# Side-chain replacements in a nanobody against a BON domain protein

The target is a BON domain-containing protein from Planctomycetota: MDLRIQDRASKQIAECVERLVRSRTGGRIRNLKVEVTNREIILSGRTTTYYDKQLATHAALAALEDFSLTNEIEVC

The starting binder is a 115-residue nanobody (VHH): QLQLVESGGGLVQAGGSMRLSCAASRNVPLLYMGWHRQAPGKQRELVAKIVIGLPFYADSVKGRFTISRDNTKNTVYLQMNSLKVEDTAVYYCAAFSEETLKSYWGQGTQVTVSS

The two are predicted to dock like this:
């Protein structure tokens, strides 16, 4: 398997999910970061409400429901 | 508006093979293209999808079905081998547009596997 193709695919997926989460949460998650490895998605960042954190989860899974999701966004 | 057009369905004997095709009406970036199916009285379920260049399969079809995508045509194919009666369903093409951030679905094509 070509590691360059898989690494590029993971970056493209992460960029798309980031745009989707930012769009659905109205940009209210600061320092939003999306990491994708194999079939796992990790979200991190900071926000002020649990509603926005939950909305980020729903947005990511709406696009890629077959991925494992870890939401590490801090509510502070 | 993005349209997805499925083709290739029909009637096949158990143990046989069939190839489905799905073409997107516009050449736009698609995060994934893939196939879901719905048998009578059941909920729609994922069969296979290709996310960028990464294929994913339902456990029930692994080793029998192969998904592939033509990068130049925004077209996805599903090669179905060793078909079983339980594979009988309406098969729906699905895609997710990176441009609109929305899912799109085809109208479906019937696959019937006779014993």
């Amino acid at each position: 398997m070509d590691l360059r193709i898989q690494d590029r695919a993971s970056k493209q997926i992460a960029e798309c999910v980031e745009r989707l989460v930012r769009s659905r949460t109205g940009g209210r998650i600061r320092n939003l970061k999306v990491e994708v490895t194999n079939r796992e998605i990790i979200l991190s960042g900071r926000t002020t409400t649990y509603y926005d954190k939950q909305l980020a989860t729903h947005a990511a899974l709406a696009a890629l429901e077959d991925f494992s999701l870890t939401n590490e966004i801090e509510v502070c | 508006q993005l349209q997805l057009v499925e083709s290739g369905g029909g009637l096949v004997q158990a143990g046989g093979s069939m190839r489905l095709s799905c073409a997107a009406s516009r050449n736009v970036p698609l995060l994934y293209m893939g196939w879901h199916r719905q048998a009578p009285g059941k909920q729609r379920e994922l069969v296979a999808k290709i996310v960028i260049g990464l294929p994913f399969y339902a456990d029930s079809v692994k080793g029998r079905f192969t998904i592939s995508r033509d990068n130049t045509k925004n077209t996805v194919y599903l090669q179905m081998n060793s078909l079983k009666v339980e594979d009988t369903a309406v098969y729906y093409c699905a895609a997710f547009s990176e441009e609109t951030l929305k899912s799109y679905w085809g109208q479906g094509t019937q696959v019937t596997v006779s014993s």

The site on the target combines helical residues (Ala9, Gln12, Ile13, Cys16, Arg19, Leu20, Ala62 and Ala63) with loop residues (Arg39, Leu64, Glu65, Asp66 and Phe67). Numbering is sequential along each chain and follows no antibody scheme. All structures and binding outcomes here are computed predictions, with no experimental measurement behind them.

Each mutant carries replacements in the binder and is compared with the parent sequence, the best design up to that point.

## 1. Tyr32→Trp and Ser103→Arg

Tyr32 in CDR1 rests against target Ala63, while Ser103 in CDR3 has no stable partner. Our model suggests that the pair enhances recognition of the target, and this mutant becomes the parent sequence. Trp32 hydrogen-bonds to the backbone of target Ala63, and Arg103 forms a salt bridge with target Glu65. Either interaction could explain the gain.

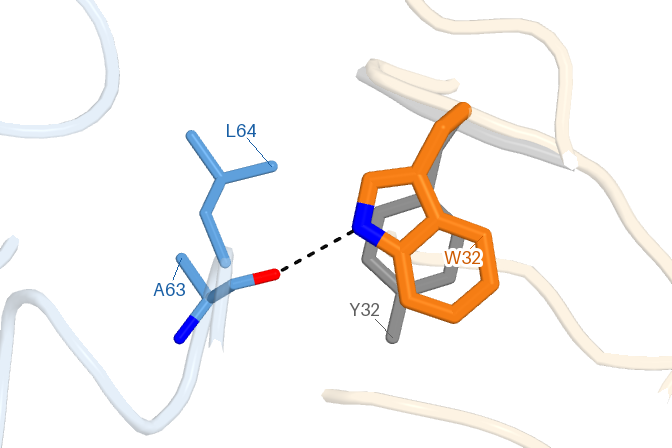
Tyr32→Trp beside target Ala63 and Leu64, with the old side chain gray, the new one orange and target residues blue. The close-ups each come from a single predicted structure, whose polar contacts are dashed; some don't hold up in repeat predictions, and the text doesn't count them.

## 2. Ile52→Leu and Tyr57→Asp

In CDR2, Ile52 contacts target Ala9 and Gln12, and Tyr57 grazes target Arg39. Incorporating both replacements is not expected to alter affinity, and neither is kept. Leu52 trades target Ala9 for Ile13, binder Leu54 also leaves Ala9, and Asp57 makes no lasting contact. Tyr57 appears to contribute little.

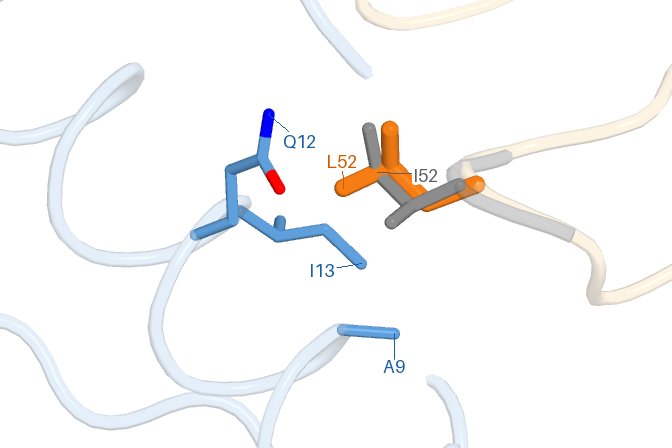
Ile52→Leu with target Ala9, Gln12 and Ile13.

## 3. Arg103→Ala

Arg103 pairs with target Glu65. With alanine here, the binder is predicted to bind as before, and the parent sequence retains arginine. The salt bridge disappears, as does the contact of binder Leu54 with target Ala9. That these losses cost so little points to Trp32 as the main source of the first gain.

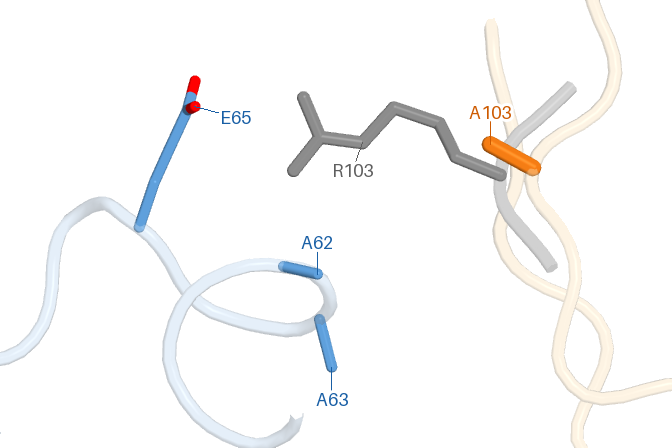
Arg103→Ala with target Ala62, Ala63 and Glu65.

## 4. Phe96→Ile

Phe96 in CDR3 lies against target Ala63. Predicted binding is weakened relative to the parent sequence. The mutant cannot be placed reliably on the target, so its contacts are unknown; a smaller, branched side chain may fail to fill the space of the ring.

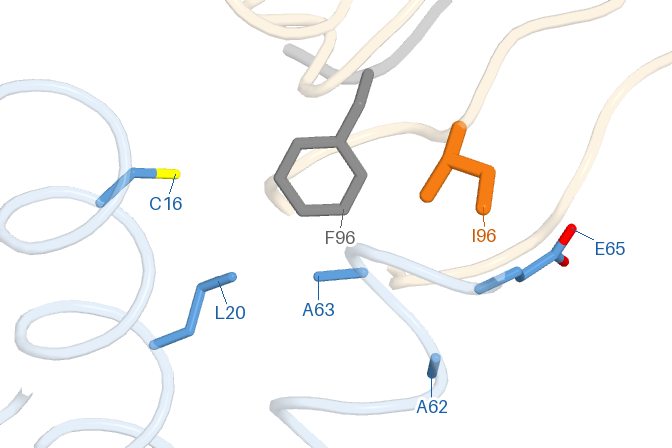
Phe96→Ile near target Cys16, Leu20 and Ala63.

## 5. Ile52→Val

Ile52 meets target Ala9 and Gln12. In terms of modelled binding, valine is an improvement, and it enters the parent sequence. Although one carbon smaller, Val52 keeps both contacts and adds target Ile13, suggesting that a compact side chain seats better against this helix.

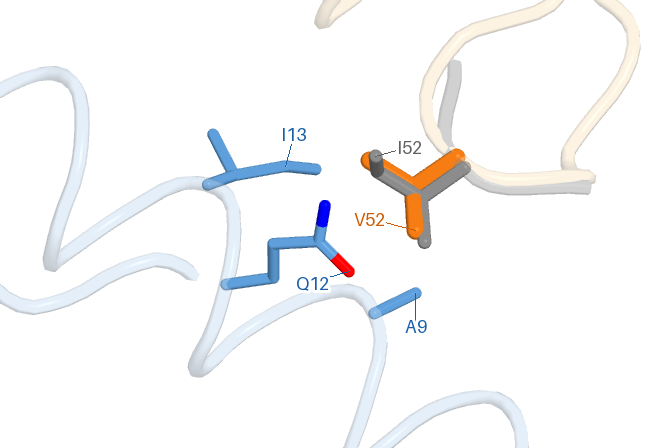
Ile52→Val with target Ala9, Gln12 and Ile13.

## 6. Val51→Glu and Phe96→Ile

Val51 in CDR2 touches target Ile13 and Leu64, and Phe96 touches target Ala63. The prediction for this pair is a large loss of binding. No reliable complex emerges. Ile96 is already unfavorable alone, and a carboxylate facing hydrophobic residues probably adds to the cost.

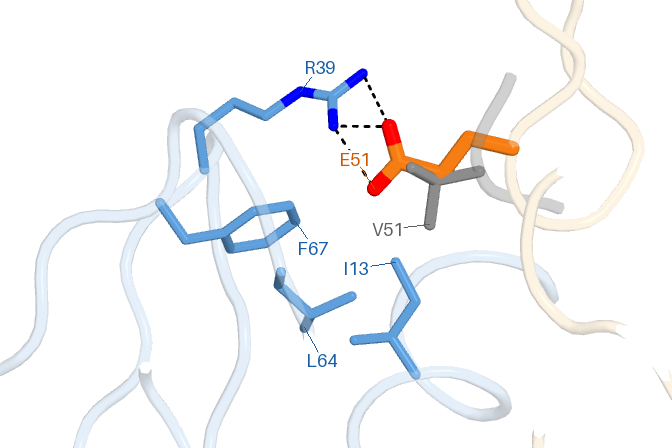
Val51→Glu near target Ile13, Leu64 and Phe67.

## 7. Phe96→Leu and Leu101→Tyr

Within CDR3, Phe96 contacts target Ala63, and Leu101 lies along target Arg19 and Leu20. Our model suggests that these replacements severely hinder recognition. The binding geometry is uncertain, so the loss of one ring cannot be separated from possible crowding by the other.

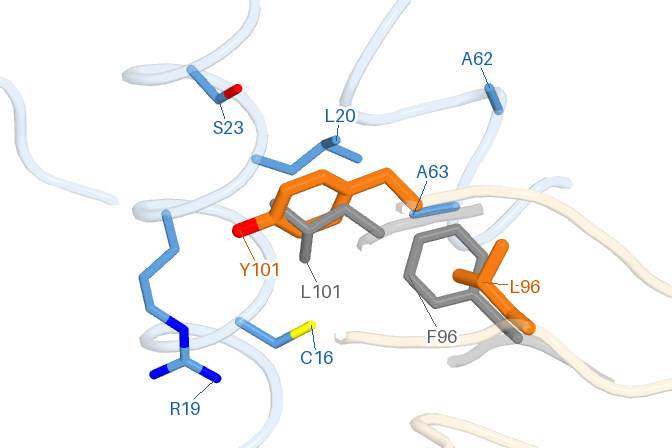
Phe96→Leu and Leu101→Tyr near target Arg19, Leu20 and Ala63.

## 8. Val52→Ile and Phe56→Val

Val52 contacts target Ala9, Gln12 and Ile13, while Phe56, also in CDR2, meets target Arg39 and Phe67. Incorporating both replacements is expected to reduce affinity. Ile52 keeps the same partners, but Val56 loses Phe67. Binder Lys49 gains packing against target Asp66, and binder Glu98 a salt bridge to target Arg19, apparently without compensating. Undoing the valine of mutant 5 could itself explain the decline.

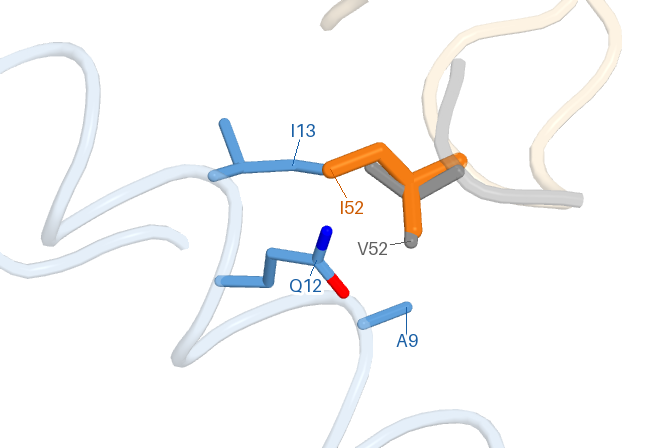
Val52→Ile with target Ala9, Gln12 and Ile13.

## 9. Leu31→Val and Phe96→Tyr

Leu31 in CDR1 sits against target Ile13 and Cys16, and Phe96 against target Ala63. The mutant is predicted to bind far less readily. Val31 now touches target Cys16 and Leu20, and Tyr96 adds target Ala62. Elsewhere, binder Val52 loses target Ala9, and binder Glu98 exchanges its contacts with target Gln12 and Cys16 for new ones with Arg19 and Leu20. The binder seems to shift along the helix, and either replacement could be responsible.

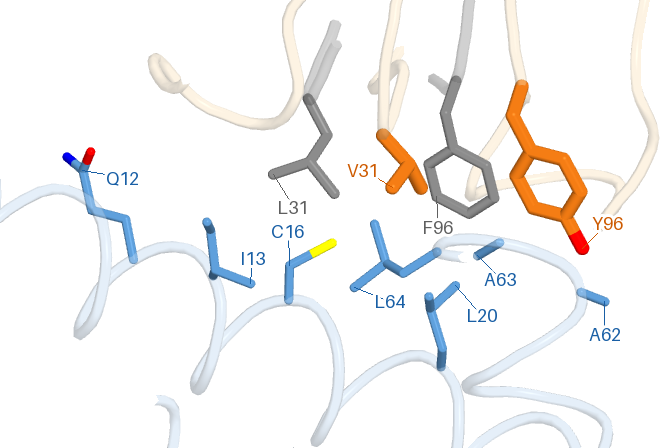
Leu31→Val and Phe96→Tyr near target Ile13, Cys16, Leu20, Ala62 and Ala63.

## 10. Val52→Leu and Arg103→Lys

Val52 covers target Ala9, Gln12 and Ile13. Arg103, besides pairing with target Glu65, hydrogen-bonds to the backbone of target Ala62 in the current parent sequence. Computed binding is greatly weakened. Leu52 misses Ala9, and Lys103 keeps only the salt bridge. Since alanine is tolerated at position 103, the larger residue at 52 is the likelier cause, though it is not isolated.

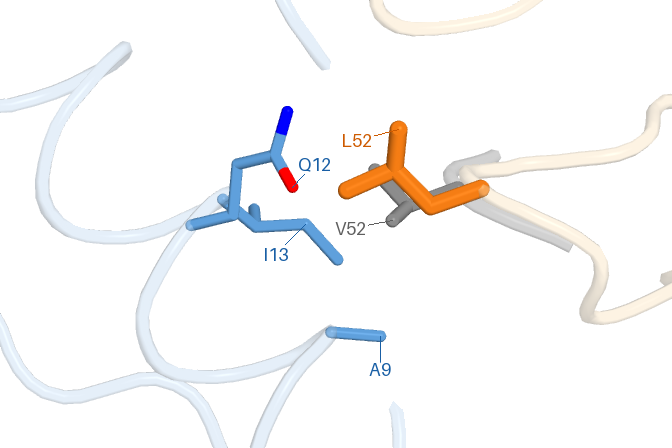
Val52→Leu with target Ala9, Gln12 and Ile13.

## 11. Leu31→Trp and Arg103→Val

Leu31 contacts target Ile13 and Cys16, and Arg103 engages target Ala62 and Glu65. In terms of predicted binding, the pair is a large step backward. No dependable pose is found; plausibly, the indole is too bulky for the space that leucine occupies.

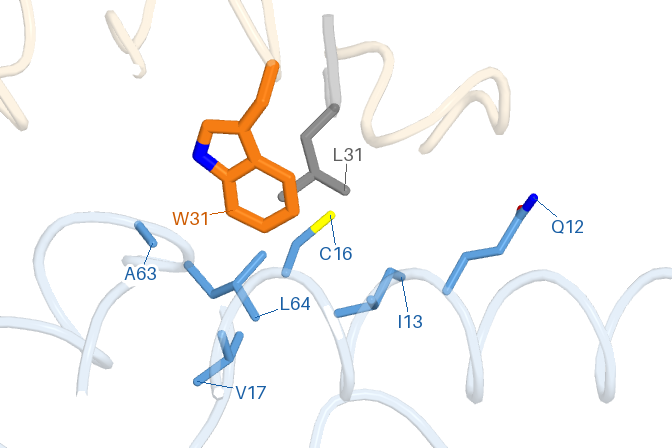
Leu31→Trp near target Ile13, Cys16 and Leu64.

## 12. Glu99→Asp

Glu99 in CDR3 only brushes target Arg19. The prediction is no change in binding, and the parent sequence stands. The shorter Asp99 has no persistent target contact, consistent with a position at the margin of the interface.

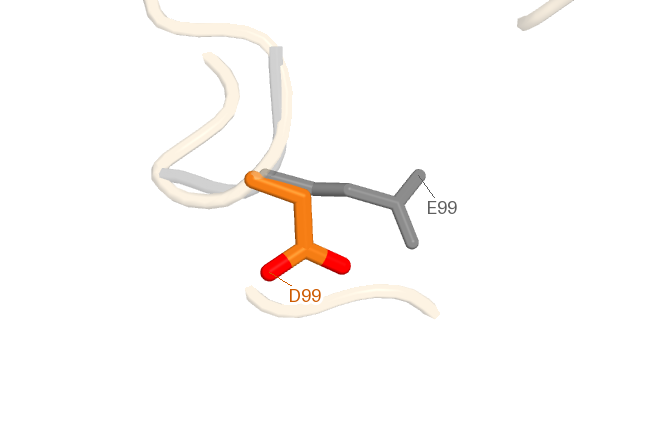
Glu99→Asp, with no target residue near enough to be drawn.

## 13. Trp32→Phe

Trp32 hydrogen-bonds to the backbone of target Ala63. Our model suggests that phenylalanine hinders recognition. Phe32 scarcely reaches Ala63 and lacks the indole NH, so an aromatic ring alone seems unable to match a side chain that donates this bond.

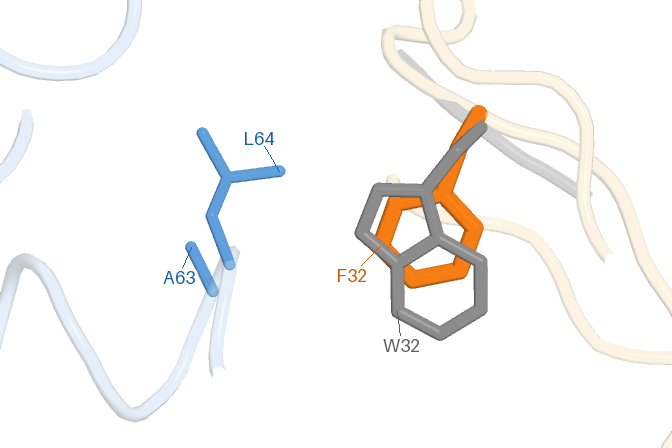
Trp32→Phe with target Ala63 and Leu64.

## 14. Val51→Gln and Arg103→Met

Val51 rests on target Ile13 and Leu64, while Arg103 bonds to target Ala62 and Glu65. Incorporating the pair is expected to leave affinity about the same, and it is not carried forward. Gln51 moves to target Phe67, and Met103 skims target Ala62 and Ala63. Binder Val52 and Phe56 lose target Ile13 and Phe67, respectively. New contacts from binder His36 and Leu46 to target Glu65, and from binder Lys49 to target Asp66, may offset these losses.

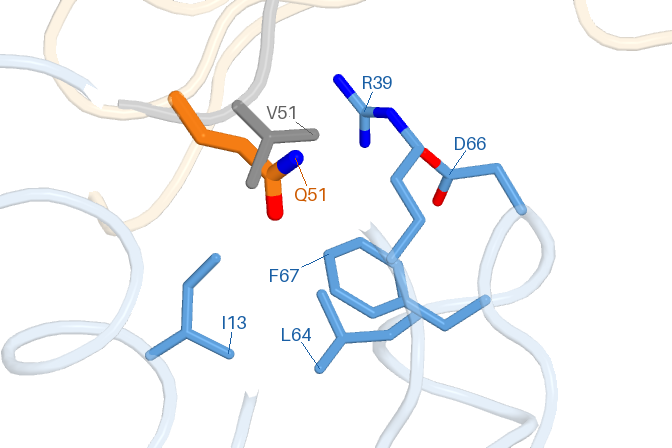
Val51→Gln near target Ile13, Leu64, Asp66 and Phe67.

## 15. Leu31→Tyr

Leu31 nestles against target Ile13 and Cys16. With tyrosine here, the binder is predicted to bind far less readily. Its placement is uncertain, but this single replacement shows that position 31 is sensitive, probably because a long ring with a polar tip fits the nonpolar patch poorly.

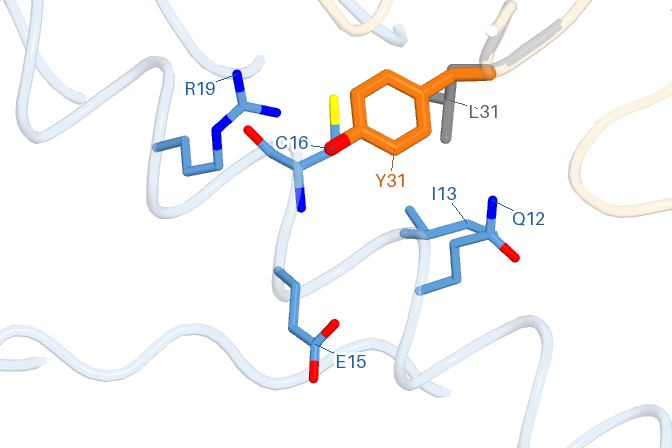
Leu31→Tyr laid onto the pose of the parent sequence, near target Gln12, Ile13 and Cys16.

## 16. Trp32→Val and Phe96→Trp

Trp32 and Phe96 converge on target Ala63, by hydrogen bonding and packing respectively. Modelled binding is sharply weakened relative to the parent sequence. No trustworthy geometry results. A valine side chain cannot donate the hydrogen bond, and tryptophan may overfill position 96.

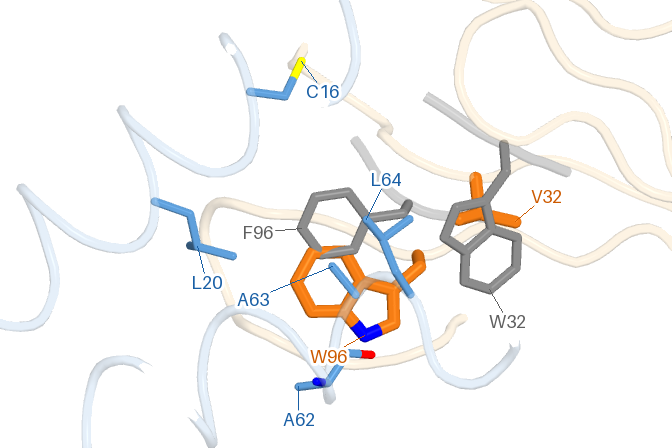
Trp32→Val and Phe96→Trp near target Cys16, Leu20, Ala63 and Leu64.

## 17. Leu31→Trp and Arg103→Asp

Leu31 touches target Ile13 and Cys16, and Arg103 holds target Ala62 and Glu65. In terms of expected binding, this mutant is a major step backward. Its pose is unresolved. As in mutant 11, bulk at position 31 is a likely cause, and Asp103 may also repel Glu65.

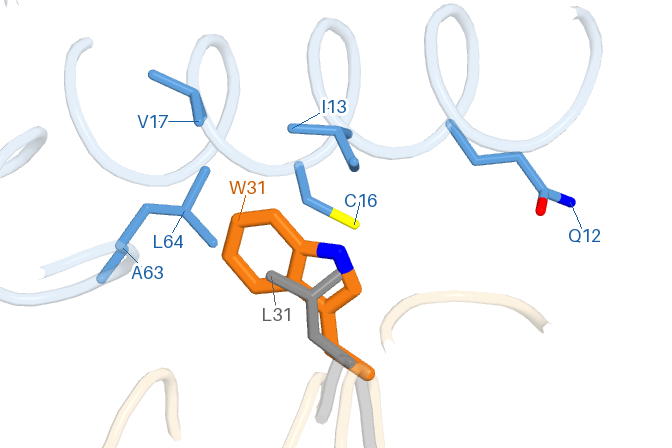
Leu31→Trp near target Ile13, Cys16, Val17 and Leu64.

## 18. Trp32→Phe and Arg103→Ala

Trp32 bonds to target Ala63, and Arg103 to target Ala62 and Glu65. The prediction for the pair is a loss of binding. Phe32 makes only glancing contact with Ala63, and Ala103 has no stable partner. The resemblance to mutant 13 suggests that the missing tryptophan accounts for most of the effect.

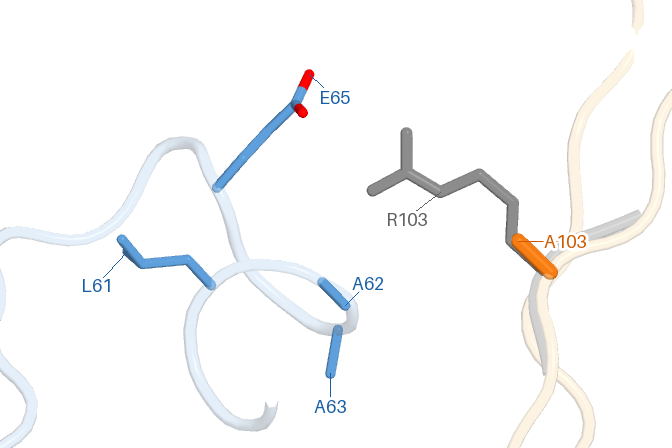
Arg103→Ala near target Ala62, Ala63 and Glu65.

## 19. Phe56→Ile and Glu98→Arg

Phe56 contacts target Arg39 and Phe67. Glu98 in CDR3 hydrogen-bonds to target Gln12, lies against target Cys16 and makes a backbone hydrogen bond with target Arg19. Our model suggests that the pair enhances recognition, and both replacements are kept. Ile56 retains both partners, Arg98 loses only the Gln12 bond, and binder Pro55 gains a backbone hydrogen bond to target Arg39. A closer fit of CDR2 may contribute, but neither replacement can be credited alone.

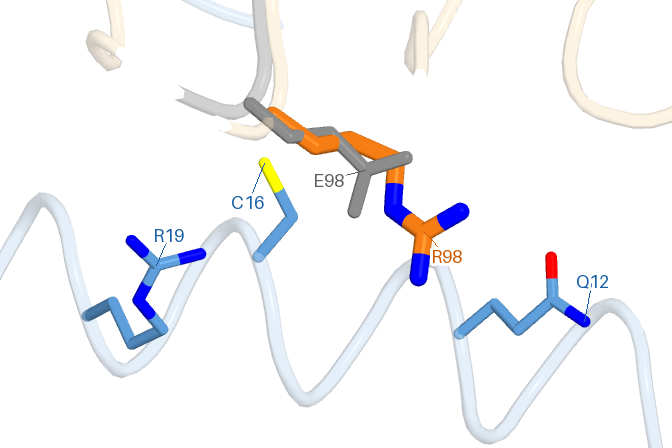
Glu98→Arg with target Gln12, Cys16 and Arg19.

## The resulting design and the preferences of the site

Mutant 19 is the best design overall, combining Tyr32→Trp, Ile52→Val, Phe56→Ile, Glu98→Arg and Ser103→Arg. It is predicted to bind far better than the starting nanobody, through a confidently modelled interface.

Its sequence is: QLQLVESGGGLVQAGGSMRLSCAASRNVPLLWMGWHRQAPGKQRELVAKIVVGLPIYADSVKGRFTISRDNTKNTVYLQMNSLKVEDTAVYYCAAFSRETLKRYWGQGTQVTVSS

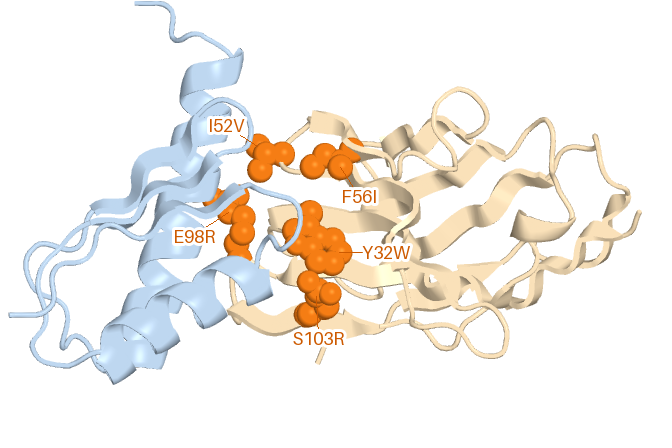
The final complex, with the target pale blue, the binder pale orange and side chains that differ from the start as orange spheres.

The predictions favor closely sized hydrophobic side chains on the binder: Leu31 against target Ile13, Cys16 and Leu64; Val52 against target Ala9, Gln12 and Ile13; and Phe96 against target Cys16 and Ala63. Binder Val51, Ile56 and Leu101 extend this surface, although their replacements are examined only in pairs. Position 32 prefers tryptophan, apparently for its hydrogen bond to the backbone of target Ala63.

Around this core, binder Lys49 and Arg103 form salt bridges with target Asp66 and Glu65, respectively, though the latter bridge appears dispensable. Binder Arg98 is favored in combination with Ile56, while positions 57 and 99 tolerate aspartate.

The predictions argue against aromatic residues at binder position 31, side chains larger than valine at 52, and loss of the hydrogen-bond donor at 32. Every mutant that replaces Phe96 fares worse. A negative charge at 51 is also suspect, although neutral glutamine is accommodated there alongside Met103. Overall, the modelled site rewards a precise nonpolar fit and backbone hydrogen bonding more clearly than added salt bridges.